# Designing a minibinder for flagellar protein FliT

The target is flagellar protein FliT from a Desulfovibrionaceae bacterium.

Target sequence: MSANLTLLDRALILAQHELEAMRNGDVESAESHFHERTELMRQAADTLDEETSEDYRVKLIALQGYNQLIHEEGRELLEQIRSQLVSARSTIRGVKGYARARLLQ

Starting binder: MSKEEKIEELKEELEKLIDELKKMVDEMLEENKDLPSFDDVDPNDLEGLLEVYFKALKQIESFNKSFRKLAKKIAEYNEVFDEWEALN

Computed backbone of the complex, before any changes:
């Protein structure tokens, strides 16, 4: 199994986890998975292997599909946040992560 | 500043961040009209496919950076709102 294709398989798993995190509103985890898969893809692109180019292409198509789904989930989450702001009488729910740590000044 | 005034200030900031993100999404959709889809790229042009893929990653990265600002502001708003509610 090509090391290059192994990197793409790992990126596919991370993209799936990123999508699931977005669907649960866990934007911090989603960004962490995104960072990790972006680095894997840079490594994979640096080590192209002509013998495996068809398998590489198939996996890249799948990865692009996840990019589209992740973008769509981000849009949907944004609309859910906007909808809650109109109410004006509650906390905003459905977004997890980036909870502010208290800072000493 | 009263907690009520702070809540309204944070709501205005949230609305601004949401509008900026909506504009960003609209610009990405407009940019994508000028890019070939994977279906339009020569199937033997792996570098072309990679170019399209990395463009999408850059768009997601830009979105994530702005969304992170929104998420942090949401947490700040929720904290102030919870404090206000506890007094009432």
């Amino acid at each position: 199994m090509s090391a290059n294709l192994t990197l793409l398989d790992r990126a596919l798993i991370l993209a799936q986890h990123e999508l699931e995190a977005m669907r649960n509103g866990d934007v911090e985890s989603a960004e962490s998975h995104f960072h990790e898969r972006t680095e894997l893809m840079r490594q994979a692109a640096d080590t192209l292997d002509e013998e495996t180019s068809e398998d590489y292409r198939v996996k890249l198509i799948a990865l692009q599909g996840y990019n589209q789904l992740i973008h769509e989930e981000g849009r949907e989450l944004l609309e859910q946040i906007r909808s809650q702001l109109v109410s004006a009488r509650s906390t905003i729910r459905g977004v997890k992560g980036y909870a502010r740590a208290r800072l000493l000044q | 500043m009263s907690k009520e005034e702070k809540i309204e200030e944070l709501k205005e900031e949230l609305e601004k961040l949401i509008d900026e993100l909506k504009k960003m999404v609209d610009e990405m959709l407009e940019e994508n009209k000028d890019l070939p889809s994977f279906d339009d790229v020569d199937p033997n042009d792996l570098e072309g496919l990679l170019e399209v893929y990395f463009k999408a990653l850059k768009q997601i990265e830009s979105f994530n950076k702005s969304f992170r600002k929104l998420a942090k502001k949401i947490a700040e708003y929720n904290e102030v709102f919870d404090e206000w509610e506890a007094l009432n």

All structures here, and every verdict on whether binding rises, falls or holds, are computed rather than measured.

## Along the binder's second helix

Round 1 combines p.Leu49His, p.Leu57Ile and p.Glu76Ile. Binder Leu49 rests on target Arg57, Leu57 lies against target Phe34 and Thr38, and Glu76 forms a salt bridge with target Arg100. With these swaps, binding is expected to stay level with the starting design, which remains the best design so far. His49 still meets Arg57, Ile57 keeps only Phe34, and Ile76 has no stable partner, suggesting that the bridge is dispensable.

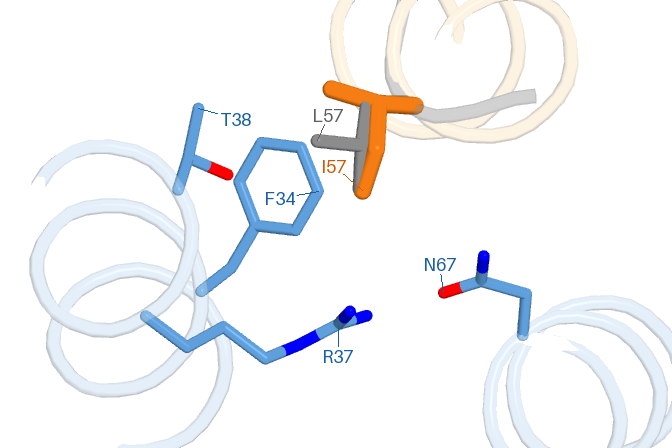
The p.Leu57Ile swap near target Phe34 and Thr38, with the old side chain gray, the new one orange and target residues blue. These views use one predicted model apiece and draw its polar contacts as dashes; the text follows the consensus of the predictions, so the two can differ.

Round 2 tries p.Pro43Lys, p.Ile60Val and p.Glu79Arg. Binder Pro43 makes a backbone hydrogen bond to target Arg57, Ile60 touches target Phe34 and Asn67, and Glu79 grazes target Arg102. The complex is predicted to hold as before, so nothing is kept. Lys43 loses contact and Arg79 brings a like charge near Arg102, but Val60 retains its partners and adds target His71. Losses and gains may cancel.

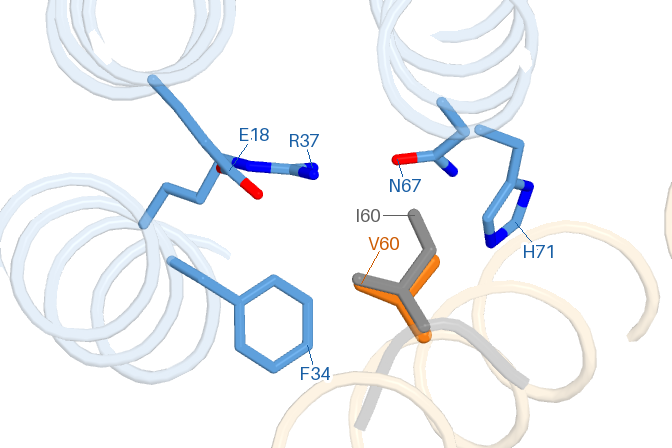
The p.Ile60Val swap near target Phe34, Asn67 and His71.

Round 3 makes p.Lys72Leu, where the binder's lysine leans on target Tyr98. The swap leaves predicted binding as it is and is set aside. Leucine touches the same ring, so this contact probably relies on the side chain's carbons more than its charge.

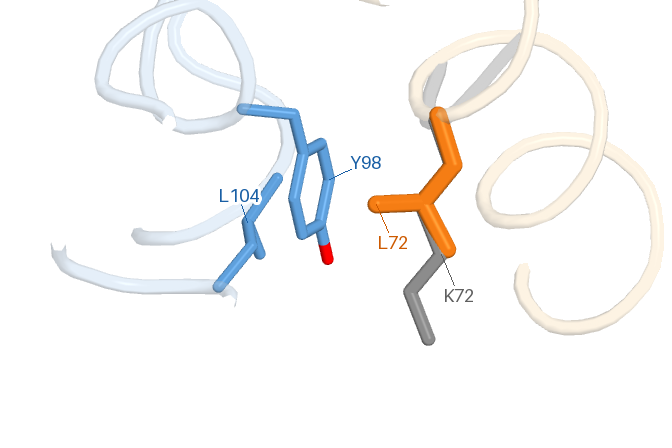
The p.Lys72Leu swap beside target Tyr98 and Leu104.

Round 4 brings p.Leu49Trp, p.Arg68Tyr and p.Ala71Phe. Binder Leu49 touches target Arg57, while Arg68 and Ala71 both meet target Tyr98, and Arg68 also pairs with target Glu31. With these built in, the target is predicted to find the binder a far looser partner, and the variant is dropped. Trp49 adds target Ile61, Tyr68 hydrogen-bonds to target Glu18, and Phe71 reaches target Val27, Leu77, Ile81 and Val95.

However, the Glu31 salt bridge disappears, both positions leave Tyr98, and binder Ile60 loses target Phe34. The bulky rings may unseat the helix, although no one swap can be blamed.

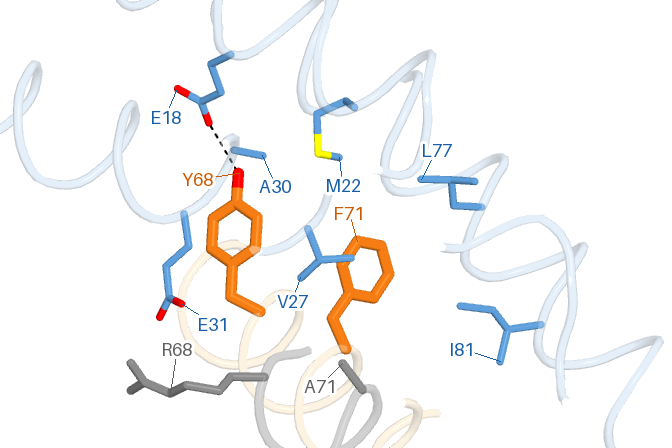
The p.Arg68Tyr and p.Ala71Phe swaps among target Glu18, Val27, Glu31, Leu77 and Ile81.

Round 5 tests p.Phe63His, replacing a binder ring that lies over target Gly74. The swap seems to leave modelled affinity intact and is not retained. His63 hydrogen-bonds to target His71, while binder Phe67 loses target Ile81, perhaps an even trade of nonpolar contact for polar.

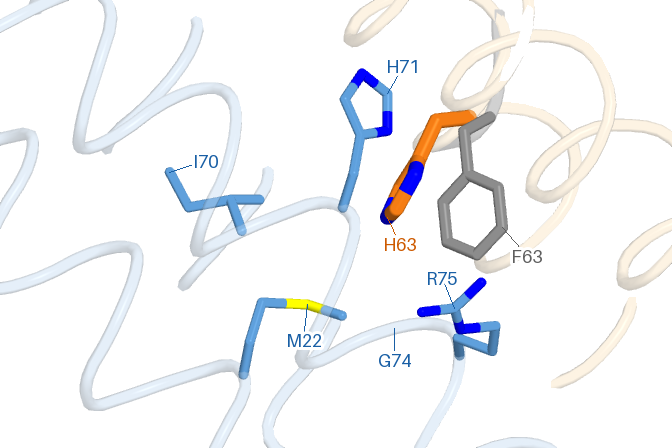
The p.Phe63His swap near target His71 and Gly74.

Round 6 groups p.Leu49Lys, p.Leu50Tyr and p.Glu61Leu, whose original residues touch target Arg57, Leu60 and Phe34, respectively. Binding is expected to match the best design so far, which stays in place. Lys49 and Leu61 keep the same partners, and Tyr50 spreads across a largely nonpolar patch including target Met41, Ala45, Leu48 and Tyr56. There appears to be room for a ring, but broader contact need not bring a gain.

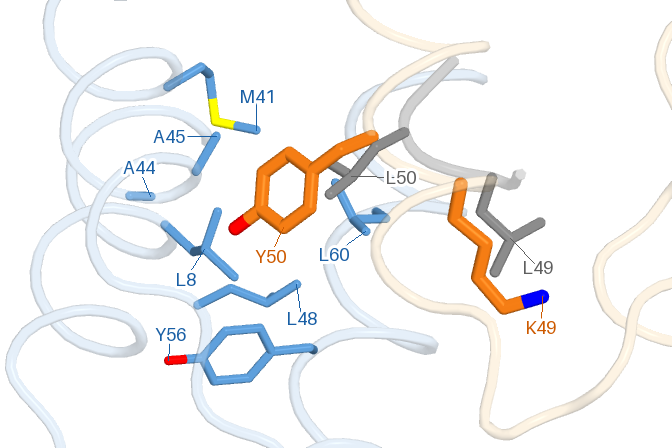
The p.Leu50Tyr and p.Leu49Lys swaps near target Met41, Tyr56 and Leu60.

Round 7 applies p.Leu49Phe, p.Phe54Tyr and p.Ala56Gly. Binder Leu49 meets target Arg57, Phe54 covers target Met41, Arg42 and Ala45, and Ala56 touches target Asn67. The modelled complex is about as stable as before, and the swaps are left behind. Phe49 adds target Ile61, Tyr54 keeps only Met41, and Gly56 makes only glancing contact. Position 49 looks permissive, having accepted histidine, lysine and phenylalanine.

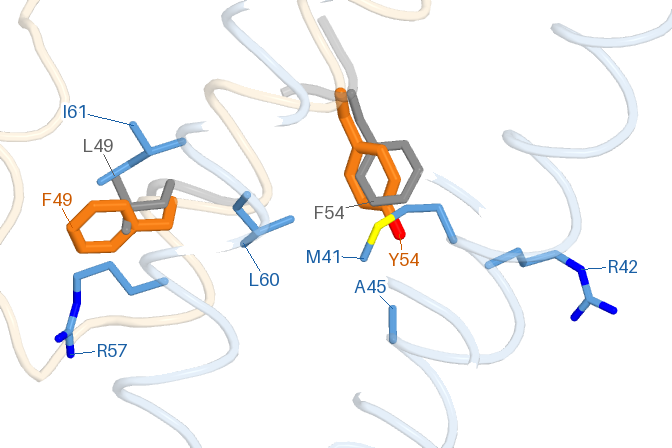
The p.Phe54Tyr and p.Leu49Phe swaps near target Met41, Arg42, Arg57 and Ile61.

## Where both binder helices meet the target

Round 8 combines p.Lys22Phe, p.Leu29Trp and p.Tyr53Phe. Binder Lys22 sits against the like charge of target Arg82, and Leu29 has no stable partner. Tyr53 hydrogen-bonds to target Arg37 and nestles among target Met41, Leu60, Leu63, Gln64 and Asn67. Together, the swaps strengthen predicted binding, and all are carried forward in the new best design so far.

Phe22 lies against target Leu78, Glu79 and Arg82, Trp29 makes no lasting contact, and Phe53 gives up Arg37 and Asn67 while keeping its other neighbors. Relief of charge repulsion at position 22 is a plausible cause, but the credit belongs to the set.

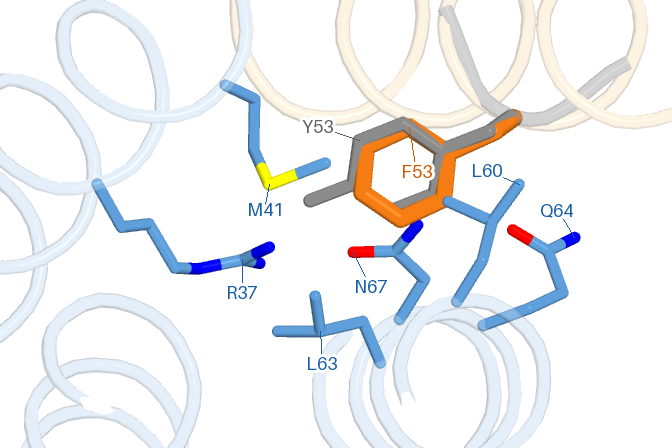
The p.Tyr53Phe swap among target Arg37, Met41, Leu60, Leu63 and Gln64.

Round 9 tries p.Met28Gln, p.Ala71Leu and p.Phe81Leu. Binder Met28 brushes target His71, Ala71 touches target Tyr98, and Phe81 lies along target Arg89, Ser90 and Thr91. The target is expected to find this an essentially unchanged partner, so it is not adopted. Gln28 hydrogen-bonds to His71, and Leu81 keeps the old contacts. Leu71 adds target Val27 and Val95 without leaving Tyr98, so some extra bulk apparently fits here.

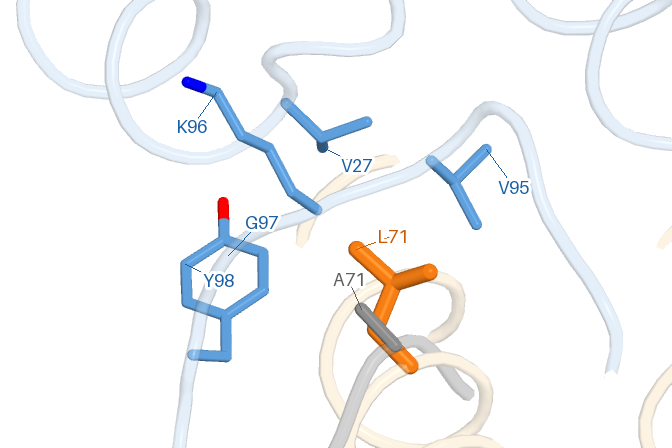
The p.Ala71Leu swap near target Val27, Val95 and Tyr98.

Round 10 makes p.Glu79Val. In the best design so far, binder Glu79 forms a salt bridge with target Arg102. Computed affinity seems unaffected, and glutamate stays. Valine has no lasting contact, so the bridge probably contributes little, as is common for charge pairs exposed to water.

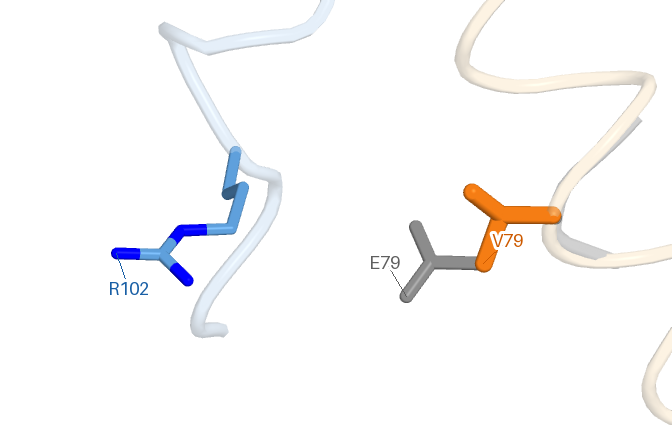
The p.Glu79Val swap beside target Arg102.

Round 11 brings p.Asn44Val, p.Phe53His and p.Glu61Gly. Binder Asn44 hydrogen-bonds to target Arg57, Phe53 contacts target Met41, Leu60, Leu63 and Gln64, and Glu61 touches target Phe34. Binding is expected to remain level, and none is kept. Val44 loses contact and Gly61 nearly does, while His53 stays on Met41 and Leu63 and hydrogen-bonds to target Gln64 and Asn67. This partly polar pocket seems to accept different kinds of ring.

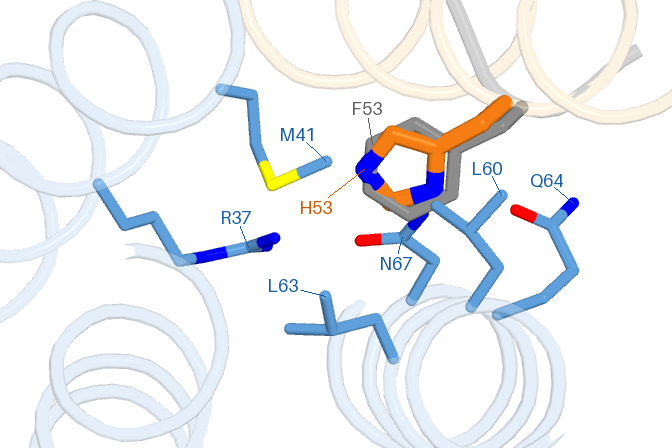
The p.Phe53His swap among target Met41, Leu63, Gln64 and Asn67.

Round 12 tests p.Ile60Met, at a binder position touching target Phe34 and Asn67. The complex is predicted to keep its strength, so isoleucine remains. Methionine preserves those contacts and reaches target Ile70, while binder Asn64 loses target Glu31. As with valine, nonpolar character may matter more than exact shape.

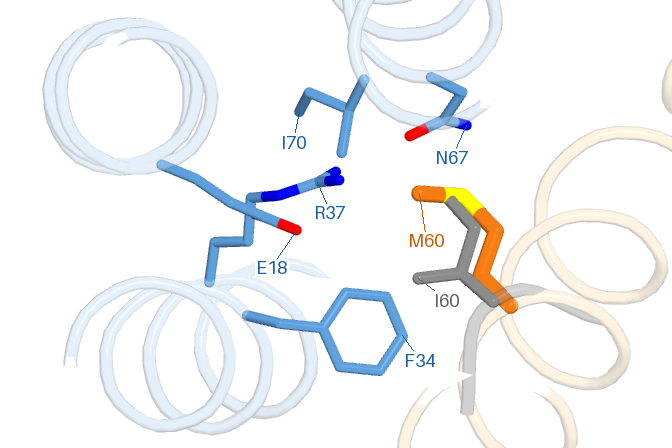
The p.Ile60Met swap near target Phe34, Asn67 and Ile70.

## The first helix and the residues around the connecting loop

Round 13 groups p.Lys11Arg, p.Phe22Leu and p.Lys72Met. Binder Lys11 touches target Leu85, Phe22 meets target Leu78, Glu79 and Arg82, and Lys72 rests on target Tyr98. The swaps leave predicted binding much the same and are set aside. Arg11 hydrogen-bonds to the Leu85 backbone and reaches target Arg89, Met72 stays on Tyr98, and Leu22 keeps Leu78 and Arg82. Position 22 may need only an uncharged, hydrophobic side chain.

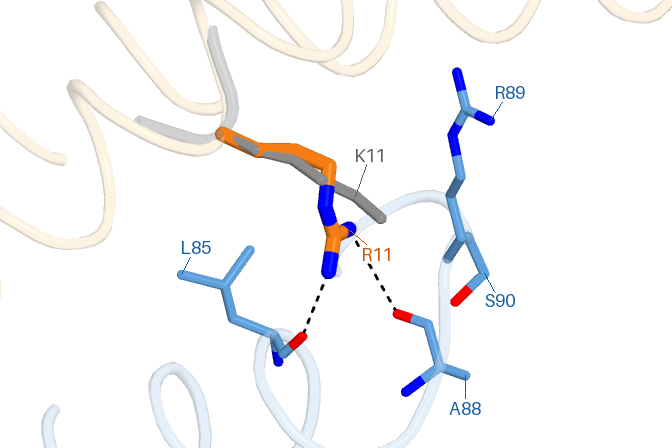
The p.Lys11Arg swap near target Leu85 and Arg89.

Round 14 makes p.Leu46Phe, where the binder's leucine touches target Leu48 and Tyr56. The target should, by prediction, hold this variant about as tightly, and leucine is retained. The ring adds target Thr52 and Leu60; the contacts do not explain why this brings no gain.

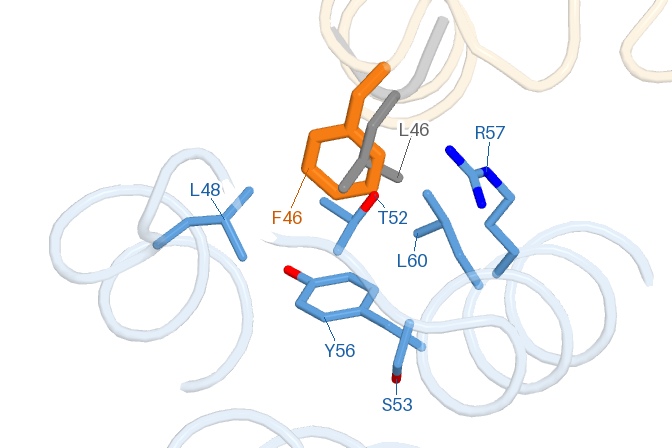
The p.Leu46Phe swap among target Leu48, Thr52, Tyr56 and Leu60.

Round 15 tests p.Met28Ile, replacing a binder methionine that only skims target His71. This swap seems to enhance modelled affinity, and the variant becomes the best design so far. Ile28 settles against target Leu78, and the first helix shifts its contacts: binder Lys11, Leu14 and Glu15 release target Leu85, which binder Leu21 and Phe22 now cover. Phe22 also reaches target Val86.

Because the swap stands alone, it earns the credit. A compact, branched hydrophobic group probably seats the helix better than flexible methionine or the polar glutamine tried earlier.

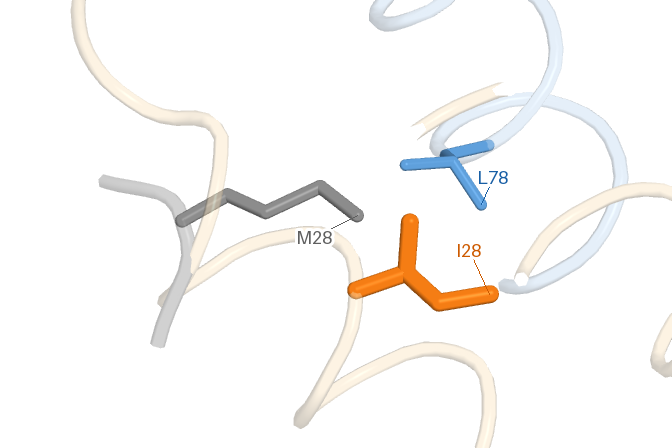
The p.Met28Ile swap beside target Leu78, with the old binder laid onto the new pose.

Round 16 tries p.Phe22Trp, with binder Phe22 now against target Arg82, Leu85 and Val86. Binding is expected to stay level, so phenylalanine remains. Tryptophan meets the same residues, suggesting that the smaller ring already covers the useful surface.

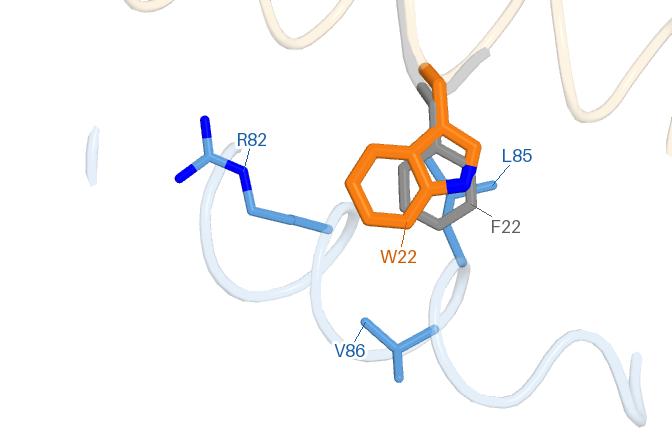
The p.Phe22Trp swap against target Arg82, Leu85 and Val86.

Round 17 combines p.Asn32Lys, p.Lys33Ile and p.Ala75Ile. Binder Asn32 makes backbone hydrogen bonds with target His71 and Arg75, Lys33 grazes the same pair, and Ala75 has no stable partner. The modelled complex holds as before, and the swaps are not kept. Lys32 and Ile33 only brush the target, and Ile75 stays out of contact. New salt bridges from binder Glu15 to target Arg89 and Arg93 may offset the lost hydrogen bonds.

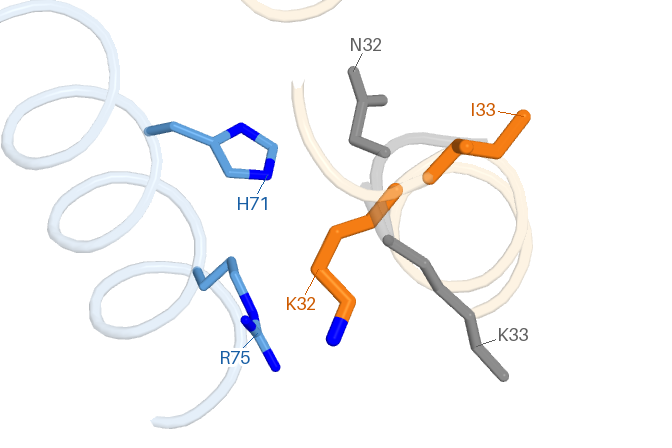
The p.Asn32Lys and p.Lys33Ile swaps near target His71 and Arg75.

Round 18 makes p.Leu46Ile, with binder Leu46 now touching target Leu48, Ser53, Tyr56 and Arg57. The swap leaves computed binding as it is and is not adopted. Isoleucine keeps Tyr56 and Arg57 and trades the others for target Thr52. This site appears to accommodate varied hydrophobic shapes.

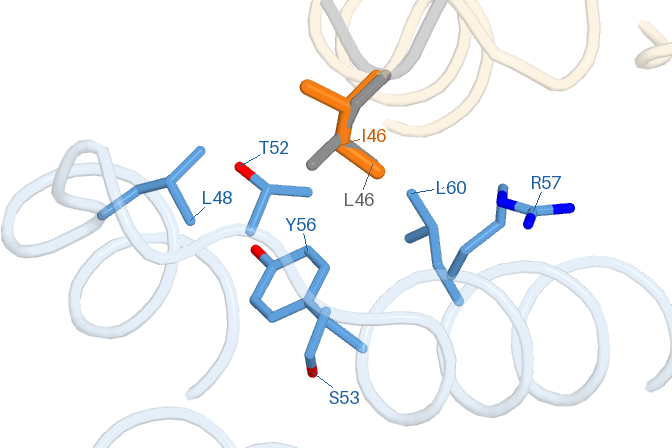
The p.Leu46Ile swap near target Thr52, Tyr56 and Arg57.

## The whole interface

The best design overall comes from round 15 and carries p.Lys22Phe, p.Met28Ile, p.Leu29Trp and p.Tyr53Phe. It is predicted to bind far better than the starting design, with a confidently modelled interface.

Final binder: MSKEEKIEELKEELEKLIDELFKMVDEIWEENKDLPSFDDVDPNDLEGLLEVFFKALKQIESFNKSFRKLAKKIAEYNEVFDEWEALN

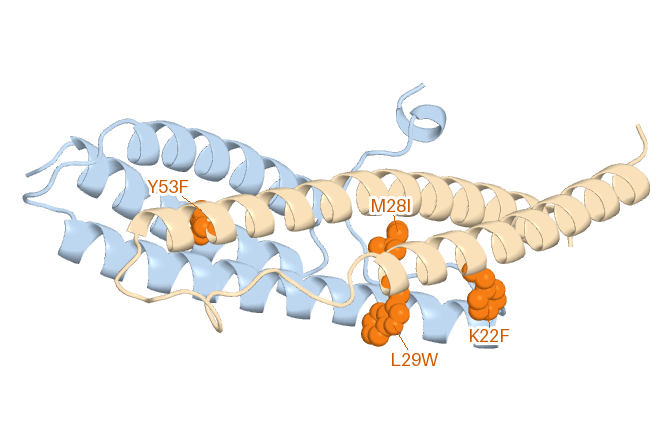
The final complex, with the target pale blue, the binder pale orange and side chains that differ from the start as orange spheres.

On the binder's first helix, the predictions favor hydrophobic cover for target Leu78, Leu85 and Val86: isoleucine at 28, leucine at 21 and an uncharged, nonpolar residue at 22. In the final model, binder Trp29 also lies over target Arg75, Leu78 and Glu79, and binder Asp26 pairs with target Arg82.

On the second helix, they favor keeping rings at 53 and 54 against target Met41, and aliphatic residues at 57 and 60 against target Phe34. Binder Phe67 and Ile74 cover the patch around target Ile81, though neither was varied. Positions 46, 49 and 72 are forgiving, and the salt bridges from 76 and 79 appear optional.

The predictions argue for avoiding a positive charge at 22 beside target Arg82, and for preserving the bridge from binder Arg68 to target Glu31, though both lessons come from grouped swaps. Above all, they disfavor placing large aromatic residues at 49, 68 and 71 together.